Designing a nanobody against the head-tail joining protein of Caldimonas tepidiphila

The target, the head-tail joining protein: MLDAAAMVDRLYRRLGTPATHMSAASGIETAVHVILDMGGGDASIAGLMQGDSPSLKLPAAAVTAGVRKGDTFQIGATTWRAREAGQPLRDGAELLVSLAKD

The starting nanobody, numbered sequentially along the chain: DVQLVESGGGSVQAGGSLRLSCAASGRTFSTLLLAWFRQAPGKEREFVVAILAFDGYTSYADSVKGRFTISVDNAKDTVYLQMNSLKPEDTAVYYCAALVLDSSNNLRYDYWGLGTQVTVSS

Predicted starting complex, target first:
């Protein structure tokens, strides 16, 4: 059986960026590693790139209660807010989170 | 993109050995999760083994554990599958697959080779 959770965790620790997830419901903070995607790039910031908002991905096992709308991610000096619940990817091994700057 | 080319398939008697190779190109090899899958006629494709190229971490299916060994040669961008103590049940097309991080730091789904046939006679 592929140990997808362990493989994904190792990939994120190698390639990802450290972040702190905070549950809006509980206030609990969890250290995670994420892959942040800023979307369509700086040339697209004129506000016409409605489908290219920032997002991040993280291992689902890192946040066992999931990511809910309003949860935050602190990445360096920037706080991001989840625009909606995290969406499962890769048979549930990862979560995709749409973001807004907080 | 990643291109994967398998080689080393063939026919052997039960109890024999084969070594499969999968050469990867198009991306930094050390950022890949590499896997072997197999598919016998009339059956669903099944997982065999995976390896992370950067640190050598592995995960084996129970059916091959102790008989098959995966390894990587980062200098040659190649993953190998040593198959020992082969059984007729191991007869299948073996596929090399990769999961990669794309240029936008997104994990991309599998890239697949065309497969190599392994036939084990009783």
């Amino acid at each position: 059986m592929l140990d997808a959770a362990a493989m994904v965790d190792r990939l994120y620790r190698r390639l990802g960026t450290p972040a702190t997830h905070m549950s809006a419901a509980s206030g609990i903070e969890t250290a995670v590693h994420v892959i942040l995607d800023m979307g369509g790039g700086d040339a697209s910031i004129a506000g016409l790139m409605q489908g290219d908002s920032p997002s991040l991905k993280l291992p689902a096992a890192a946040v066992t209660a999931g990511v809910r709308k309003g949860d935050t991610f602190q990445i360096g000096a920037t706080t991001w807010r989840a625009r909606e619940a995290g969406q499962p990817l890769r048979d549930g091994a990862e979560l995709l989170v749409s973001l807004a700057k907080d | 993109d990643v291109q994967l080319v398998e080689s080393g398939g063939g026919s052997v008697q039960a109890g024999g050995s084969l070594r499969l190779s999968c050469a990867a190109s198009g991306r930094t090899f050390s950022t890949l999760l590499l896997a072997w899958f197999r598919q016998a006629p009339g059956k669903e494709r099944e997982f065999v083994v995976a390896i992370l190229a950067f640190d050598g971490y592995t995960s084996y299916a129970d059916s091959v554990k102790g008989r098959f060994t995966i390894s990587v040669d980062n200098a040659k961008d190649t993953v190998y599958l040593q198959m020992n103590s082969l059984k007729p049940e191991d007869t299948a097309v073996y596929y090399c697959a990769a999961l990669v991080l794309d240029s936008s730091n997104n994990l991309r789904y599998d890239y697949w080779g065309l497969g190599t046939q392994v036939t084990v006679s009783s």

All structures here are computed, and whether an edit helps or hurts binding is a prediction that no experiment has checked.

1. Q: What happens when Y57G in CDR2 and N105G in CDR3 strip two side chains from the nanobody's binding loops? A: The mutant ranks worse than the starting design, which remains the current lead. Neither can be placed reliably on the target, so there are no contacts to explain the difference.

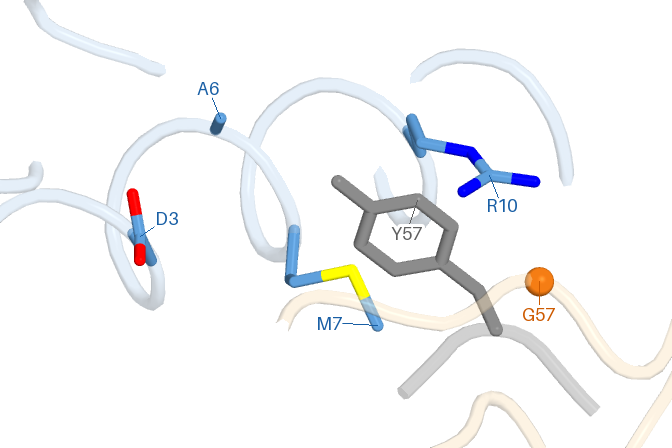
Y57G near target D3, A6, M7 and R10, with the old side chain in gray, the new residue in orange and the target's residues in blue. These views use one predicted model apiece and draw its polar contacts as dashes; some don't hold up in repeat predictions, and the text doesn't count them.

2. Q: How about Y57M in CDR2, trading a ring for a flexible chain, with L107I in CDR3? A: This is a predicted loss, and both edits are dropped. The new side chains are hydrophobic, but the model again settles on no binding position, leaving the cause unclear.

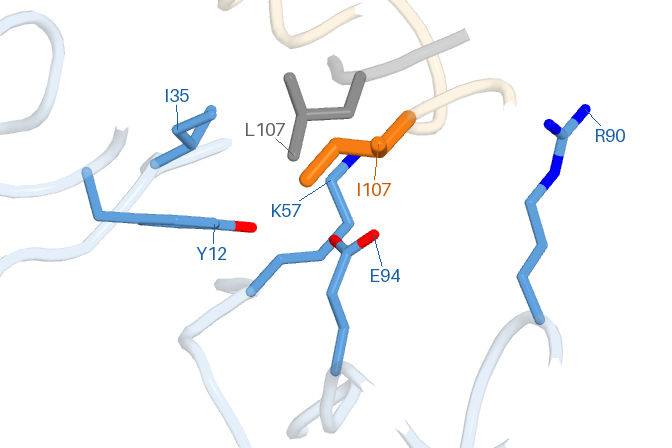
L107I, shown with target Y12, I35, K57, R90 and E94.

3. Q: What if the loops become more polar, through F54Q in CDR2 and L99S and Y109R in CDR3? A: By the model, the mutant is less likely to bind, and the starting design stays. Giving up two aromatic rings and a leucine may leave less greasy surface to bury, though without a dependable structure that is only a guess.

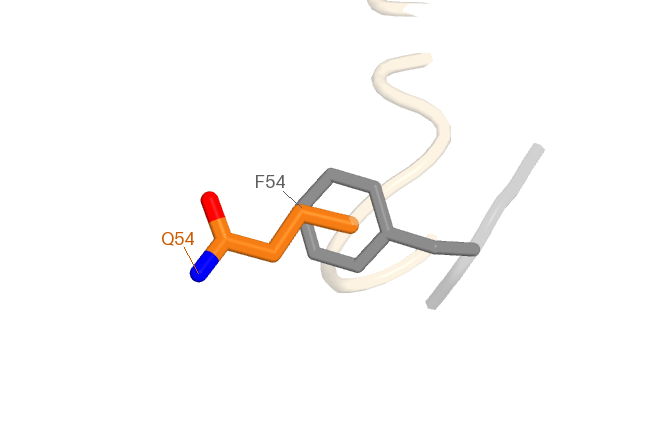
F54Q, with the old binder laid onto the new pose and no target residue near enough to draw.

4. Q: What comes of A53T in CDR2 together with S104H and N105G in CDR3? A: The mutant ranks better and becomes the current lead, carrying all three edits forward. The nanobody now has a defined place on the target. Its H104 grazes target D37 and its G105 grazes target I35, both strand residues, while T53 makes no lasting contact. Such light touches hardly explain the gain. Glycine may let CDR3 bend into a more suitable shape, but no edit can be credited alone.

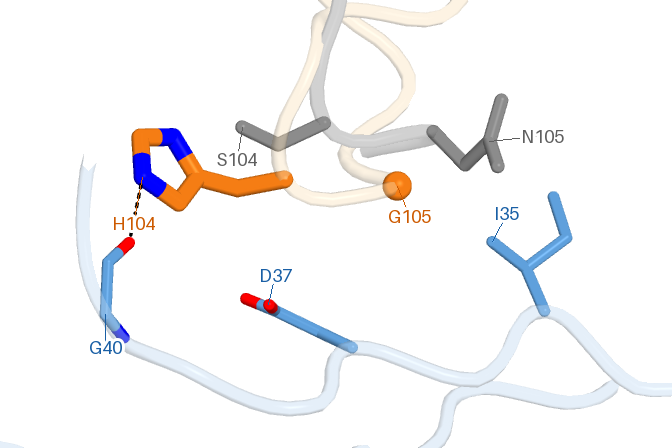
N105G and S104H beside target I35, D37 and G40.

5. Q: How does the design respond to Y57Q in CDR2, plus L99D and H104N in CDR3? A: It ranks far worse, and the edits are discarded. In the current lead, binder Y57 hydrogen-bonds to target D3 and lies against helix residues A6, M7 and R10. Binder L99 brushes target L11 and R90, and H104 brushes target D37. The mutant has no reliable placement. Putting a charged aspartate near the target's greasy L11 could be costly, although the other edits may share the blame.

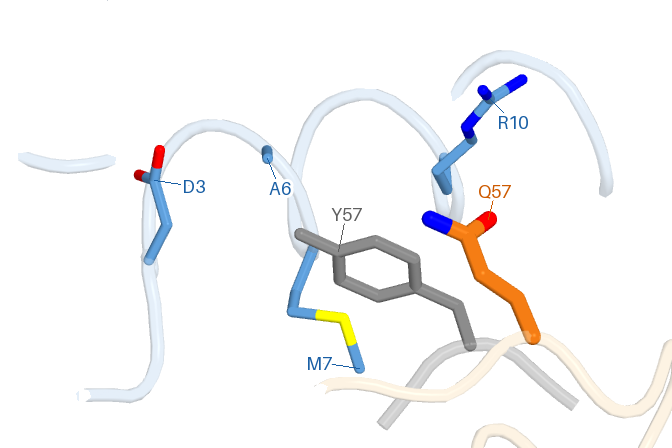
Y57Q, shown with target D3, A6, M7 and R10.

6. Q: What does a proline in CDR1, L32P, do on its own? A: The modelled interface improves, and P32 joins the current lead. The leucine had no consistent partner, whereas the proline rests on L11 and L15 of the target helix. Its compact, nonpolar ring plausibly suits those leucines and may also stiffen the loop. The gain comes despite losses elsewhere: binder T31 leaves target L15, binder F54 leaves target R10, and binder Y57 gives up its hydrogen bond to target D3.

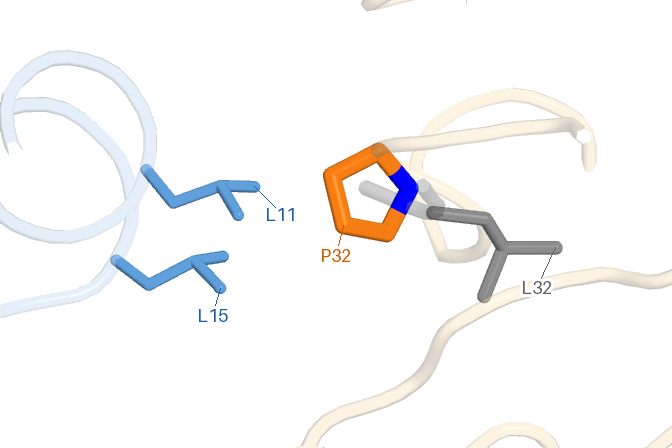
L32P next to target L11 and L15.

7. Q: What follows from reworking CDR2 with L52W, F54L and D55Q? A: A large predicted loss, so the current lead stands. Before the edits, binder L52 nestles against target M7, R10 and L11, F54 leans on target R14, and D55 forms a salt bridge with target R10. Afterwards, no convincing complex emerges. Tryptophan may crowd the helix, leucine lacks a flat face for the arginine, and glutamine has no charge to pair, but these effects cannot be separated here.

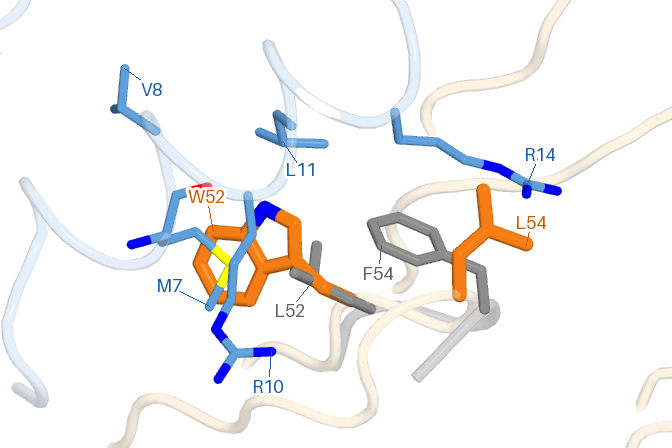
L52W and F54L, with the mutant laid onto the earlier design's pose beside target M7, V8, R10, L11 and R14.

8. Q: And the single CDR2 edit L52Y? A: This mutant ranks far worse and is set aside. Leucine's fit against target M7, R10 and L11 gives way to an uncertain placement of the whole nanobody. Here one edit is responsible, which suggests that this spot on the helix cannot accommodate a long, rigid ring with a polar tip.

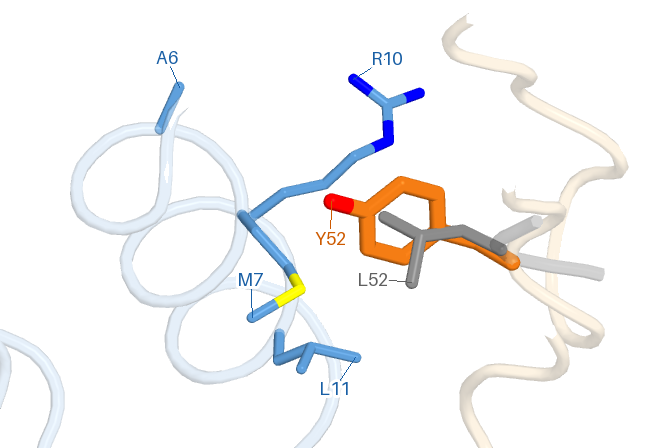
L52Y among target A6, M7, R10 and L11.

9. Q: What about one edit per loop, L33R in CDR1, L52F in CDR2 and L107M in CDR3? A: The model finds binding far less likely, and none is kept. In the current lead, binder L33 touches target M7 and L11, L52 covers those two and R10, and the backbone of L107 hydrogen-bonds to target R90. The mutant's contacts cannot be assigned with confidence. Another ring at position 52 is a plausible culprit, as is arginine's charge on a hydrophobic patch.

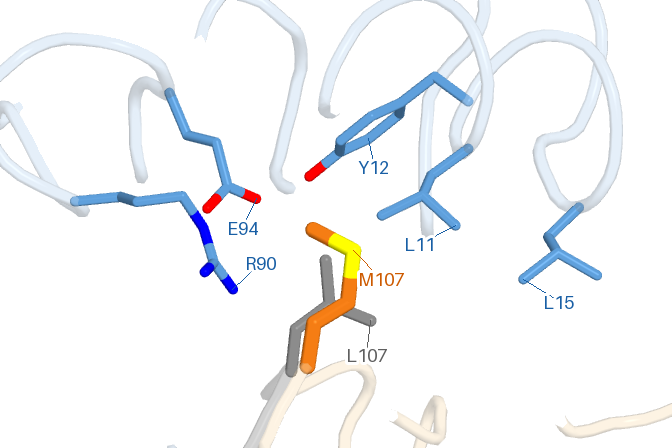
L107M, shown with target L11, Y12, L15, R90 and E94.

10. Q: What is the effect of S59L in CDR2 with Y109F in CDR3? A: A large predicted gain, and both edits enter the current lead. Serine only skimmed target M1 and M7, while leucine sits against target D3, A4 and M7, probably extending the nonpolar cover to the start of the helix. Binder L33 loses its contact with target L11, and binder F47 its contact with target M1. Position 109 has no stable partner before or after, so the contacts point to L59, although neither edit is tried alone.

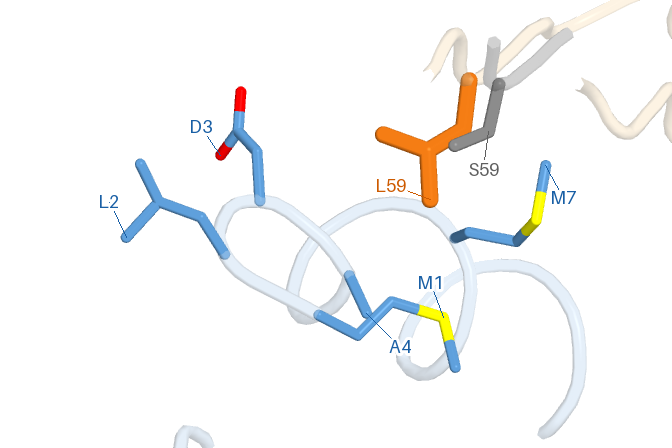
S59L near target M1, L2, D3, A4 and M7.

11. Q: Does swapping that CDR2 leucine for its isomer, L59I, matter? A: The modelled interface deteriorates, so L59 stays. Isoleucine still meets target D3 and M7 but loses A4. The two side chains match in size and are similarly greasy, so shape is the likely reason: isoleucine branches closer to the backbone and may spread less well over this surface.

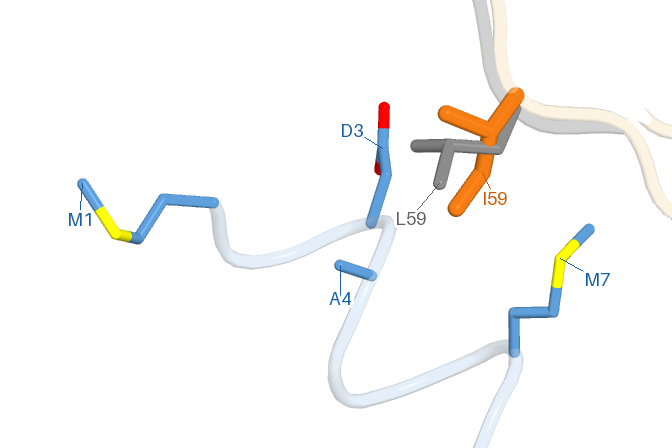
L59I beside target M1, D3, A4 and M7.

12. Q: What happens when Y57G is made by itself in CDR2? A: The ranking is about the same, and the current lead keeps its tyrosine. The ring lay against target A6, M7 and R10, whereas glycine only grazes target L2, M7 and R10. Meanwhile, binder T58 gains a backbone-to-backbone hydrogen bond with target L2, and binder Y60 and K65 pick up target M1. These new contacts with the target's N-terminus may make up for the missing ring.

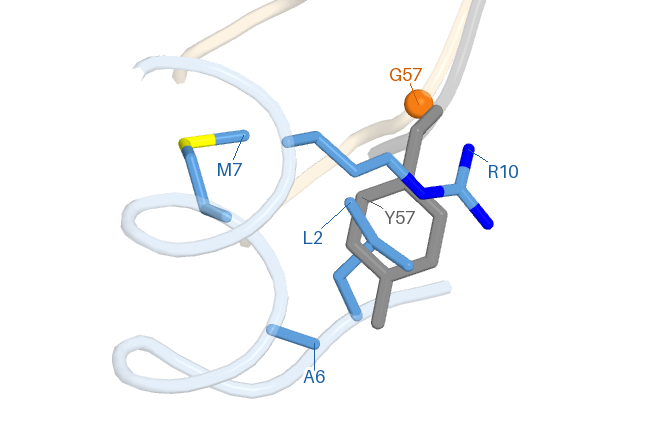
Y57G, shown with target L2, A6, M7 and R10.

13. Q: How does L34M in CDR1 fare? A: The prediction is essentially unchanged, and the edit is not adopted. Neither leucine nor methionine engages the target in a sustained way, so this exchange of hydrophobic side chains probably leaves the binding surface much as it was.

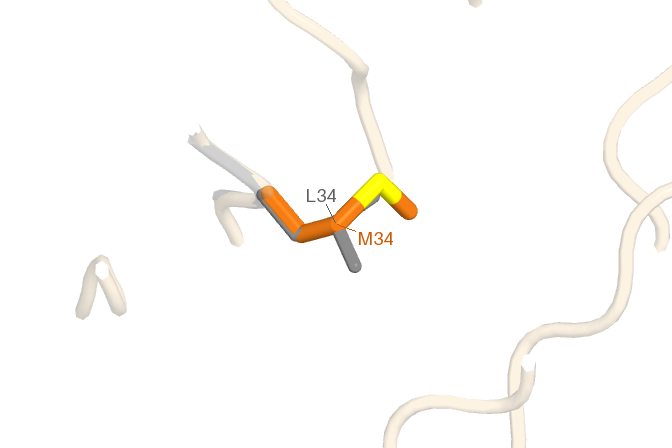
L34M, with no target residue close enough to be shown.

14. Q: What if Y57G in CDR2 is combined with N106R and L107A in CDR3? A: The mutant ranks far worse, leaving the current lead in place. Besides Y57 on the helix, the lead has N106 hydrogen-bonded to target K57 and L107 lightly touching target L11, Y12, L15 and E94. The mutant finds no clear binding position. Since Y57G alone is tolerated, suspicion falls on the CDR3 edits or on the combination. Arginine would replace a hydrogen-bond acceptor with a positive charge beside the target's lysine.

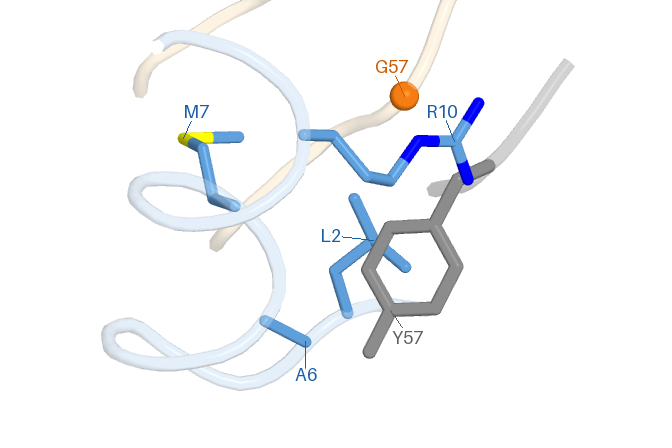
Y57G in this mutant, near target L2, A6, M7 and R10.

15. Q: Where do P32L in CDR1 and F54I and Y57F in CDR2 take the design? A: To a large predicted loss, and all three are left behind. In the current lead, binder P32 rests on target L11 and L15, F54 on target L11 and R14, and Y57 on target A6, M7 and R10. The new residues are all hydrophobic, yet the model cannot place the mutant reliably. Undoing the helpful proline probably contributes, and losing the flat ring at position 54 may add to the cost.

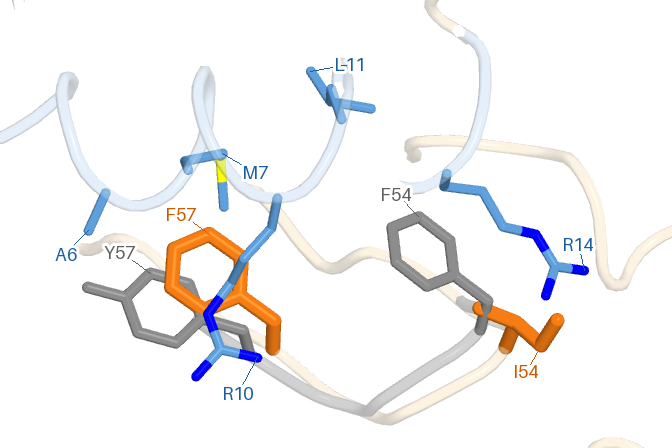
Y57F and F54I, with the mutant laid onto the earlier design's pose beside target A6, M7, R10, L11 and R14.

16. Q: What does a small, polar side chain do in CDR2, with L52S? A: The modelled interface deteriorates sharply, and L52 is retained. Where leucine spans target M7, R10 and L11, serine just reaches M7. Binder A50 also loses its contact with target M7, and a regained hydrogen bond from the backbone of binder L107 to target R90 does not compensate. Serine seems too small and polar for a space where the aromatic rings seem too bulky.

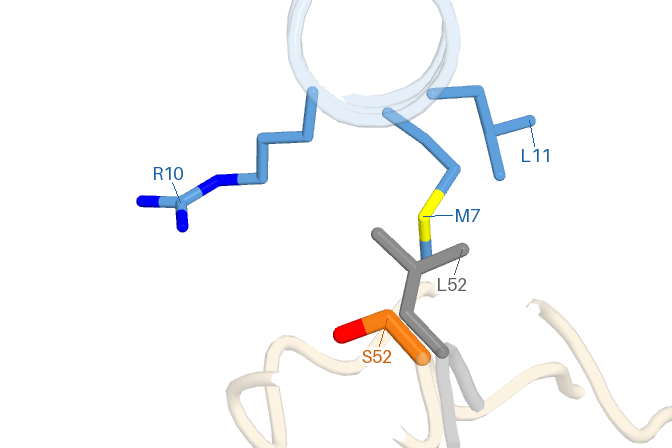
L52S facing target M7, R10 and L11.

The best design overall is mutant 10, which carries L32P, A53T, S59L, S104H, N105G and Y109F. It ranks far better than the start and has a confidently predicted interface.

Its sequence: DVQLVESGGGSVQAGGSLRLSCAASGRTFSTPLLAWFRQAPGKEREFVVAILTFDGYTLYADSVKGRFTISVDNAKDTVYLQMNSLKPEDTAVYYCAALVLDSHGNLRFDYWGLGTQVTVSS

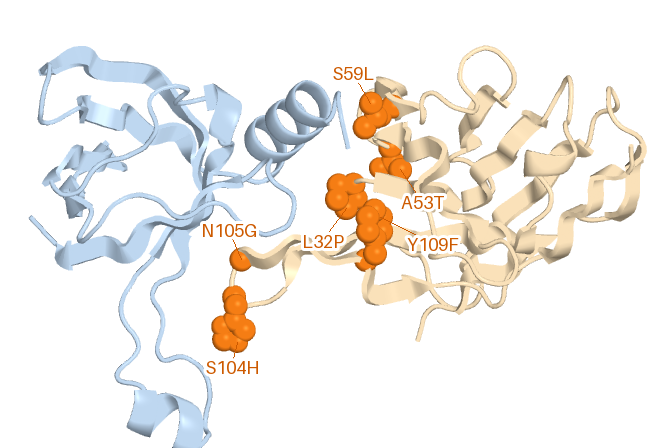
The whole final complex, with the target in pale blue, the binder in pale orange and the side chains that differ from the start as orange spheres.

The predictions favor a binder that covers the target helix around M7, L11 and L15 with well-fitted nonpolar side chains. The clearest preferences are proline at binder position 32 and leucine at 52 and 59. Binder L33 and A50 add cover on target M7, and L99 on target L11. Along the helix's charged edge, the favored design sets aromatic F54 against target L11 and R14 and acidic D55 against target R10, though neither is tested alone. Binder Y57 also lies on the helix, but can give way to glycine with little predicted change.

In CDR3, the best model has nonpolar L101 on target I35, alongside polar partners: H104 hydrogen-bonds to target D42 and, through its backbone, to target K57, which also bonds with binder N106.

The predictions argue against serine or an aromatic ring at binder position 52, and against isoleucine at 59. More tentatively, because the evidence comes from combined edits, they disfavor charges at 33 or 99 beside the hydrophobic patch, removing the acid at 55, and a positive side chain at 106 facing the target's lysine.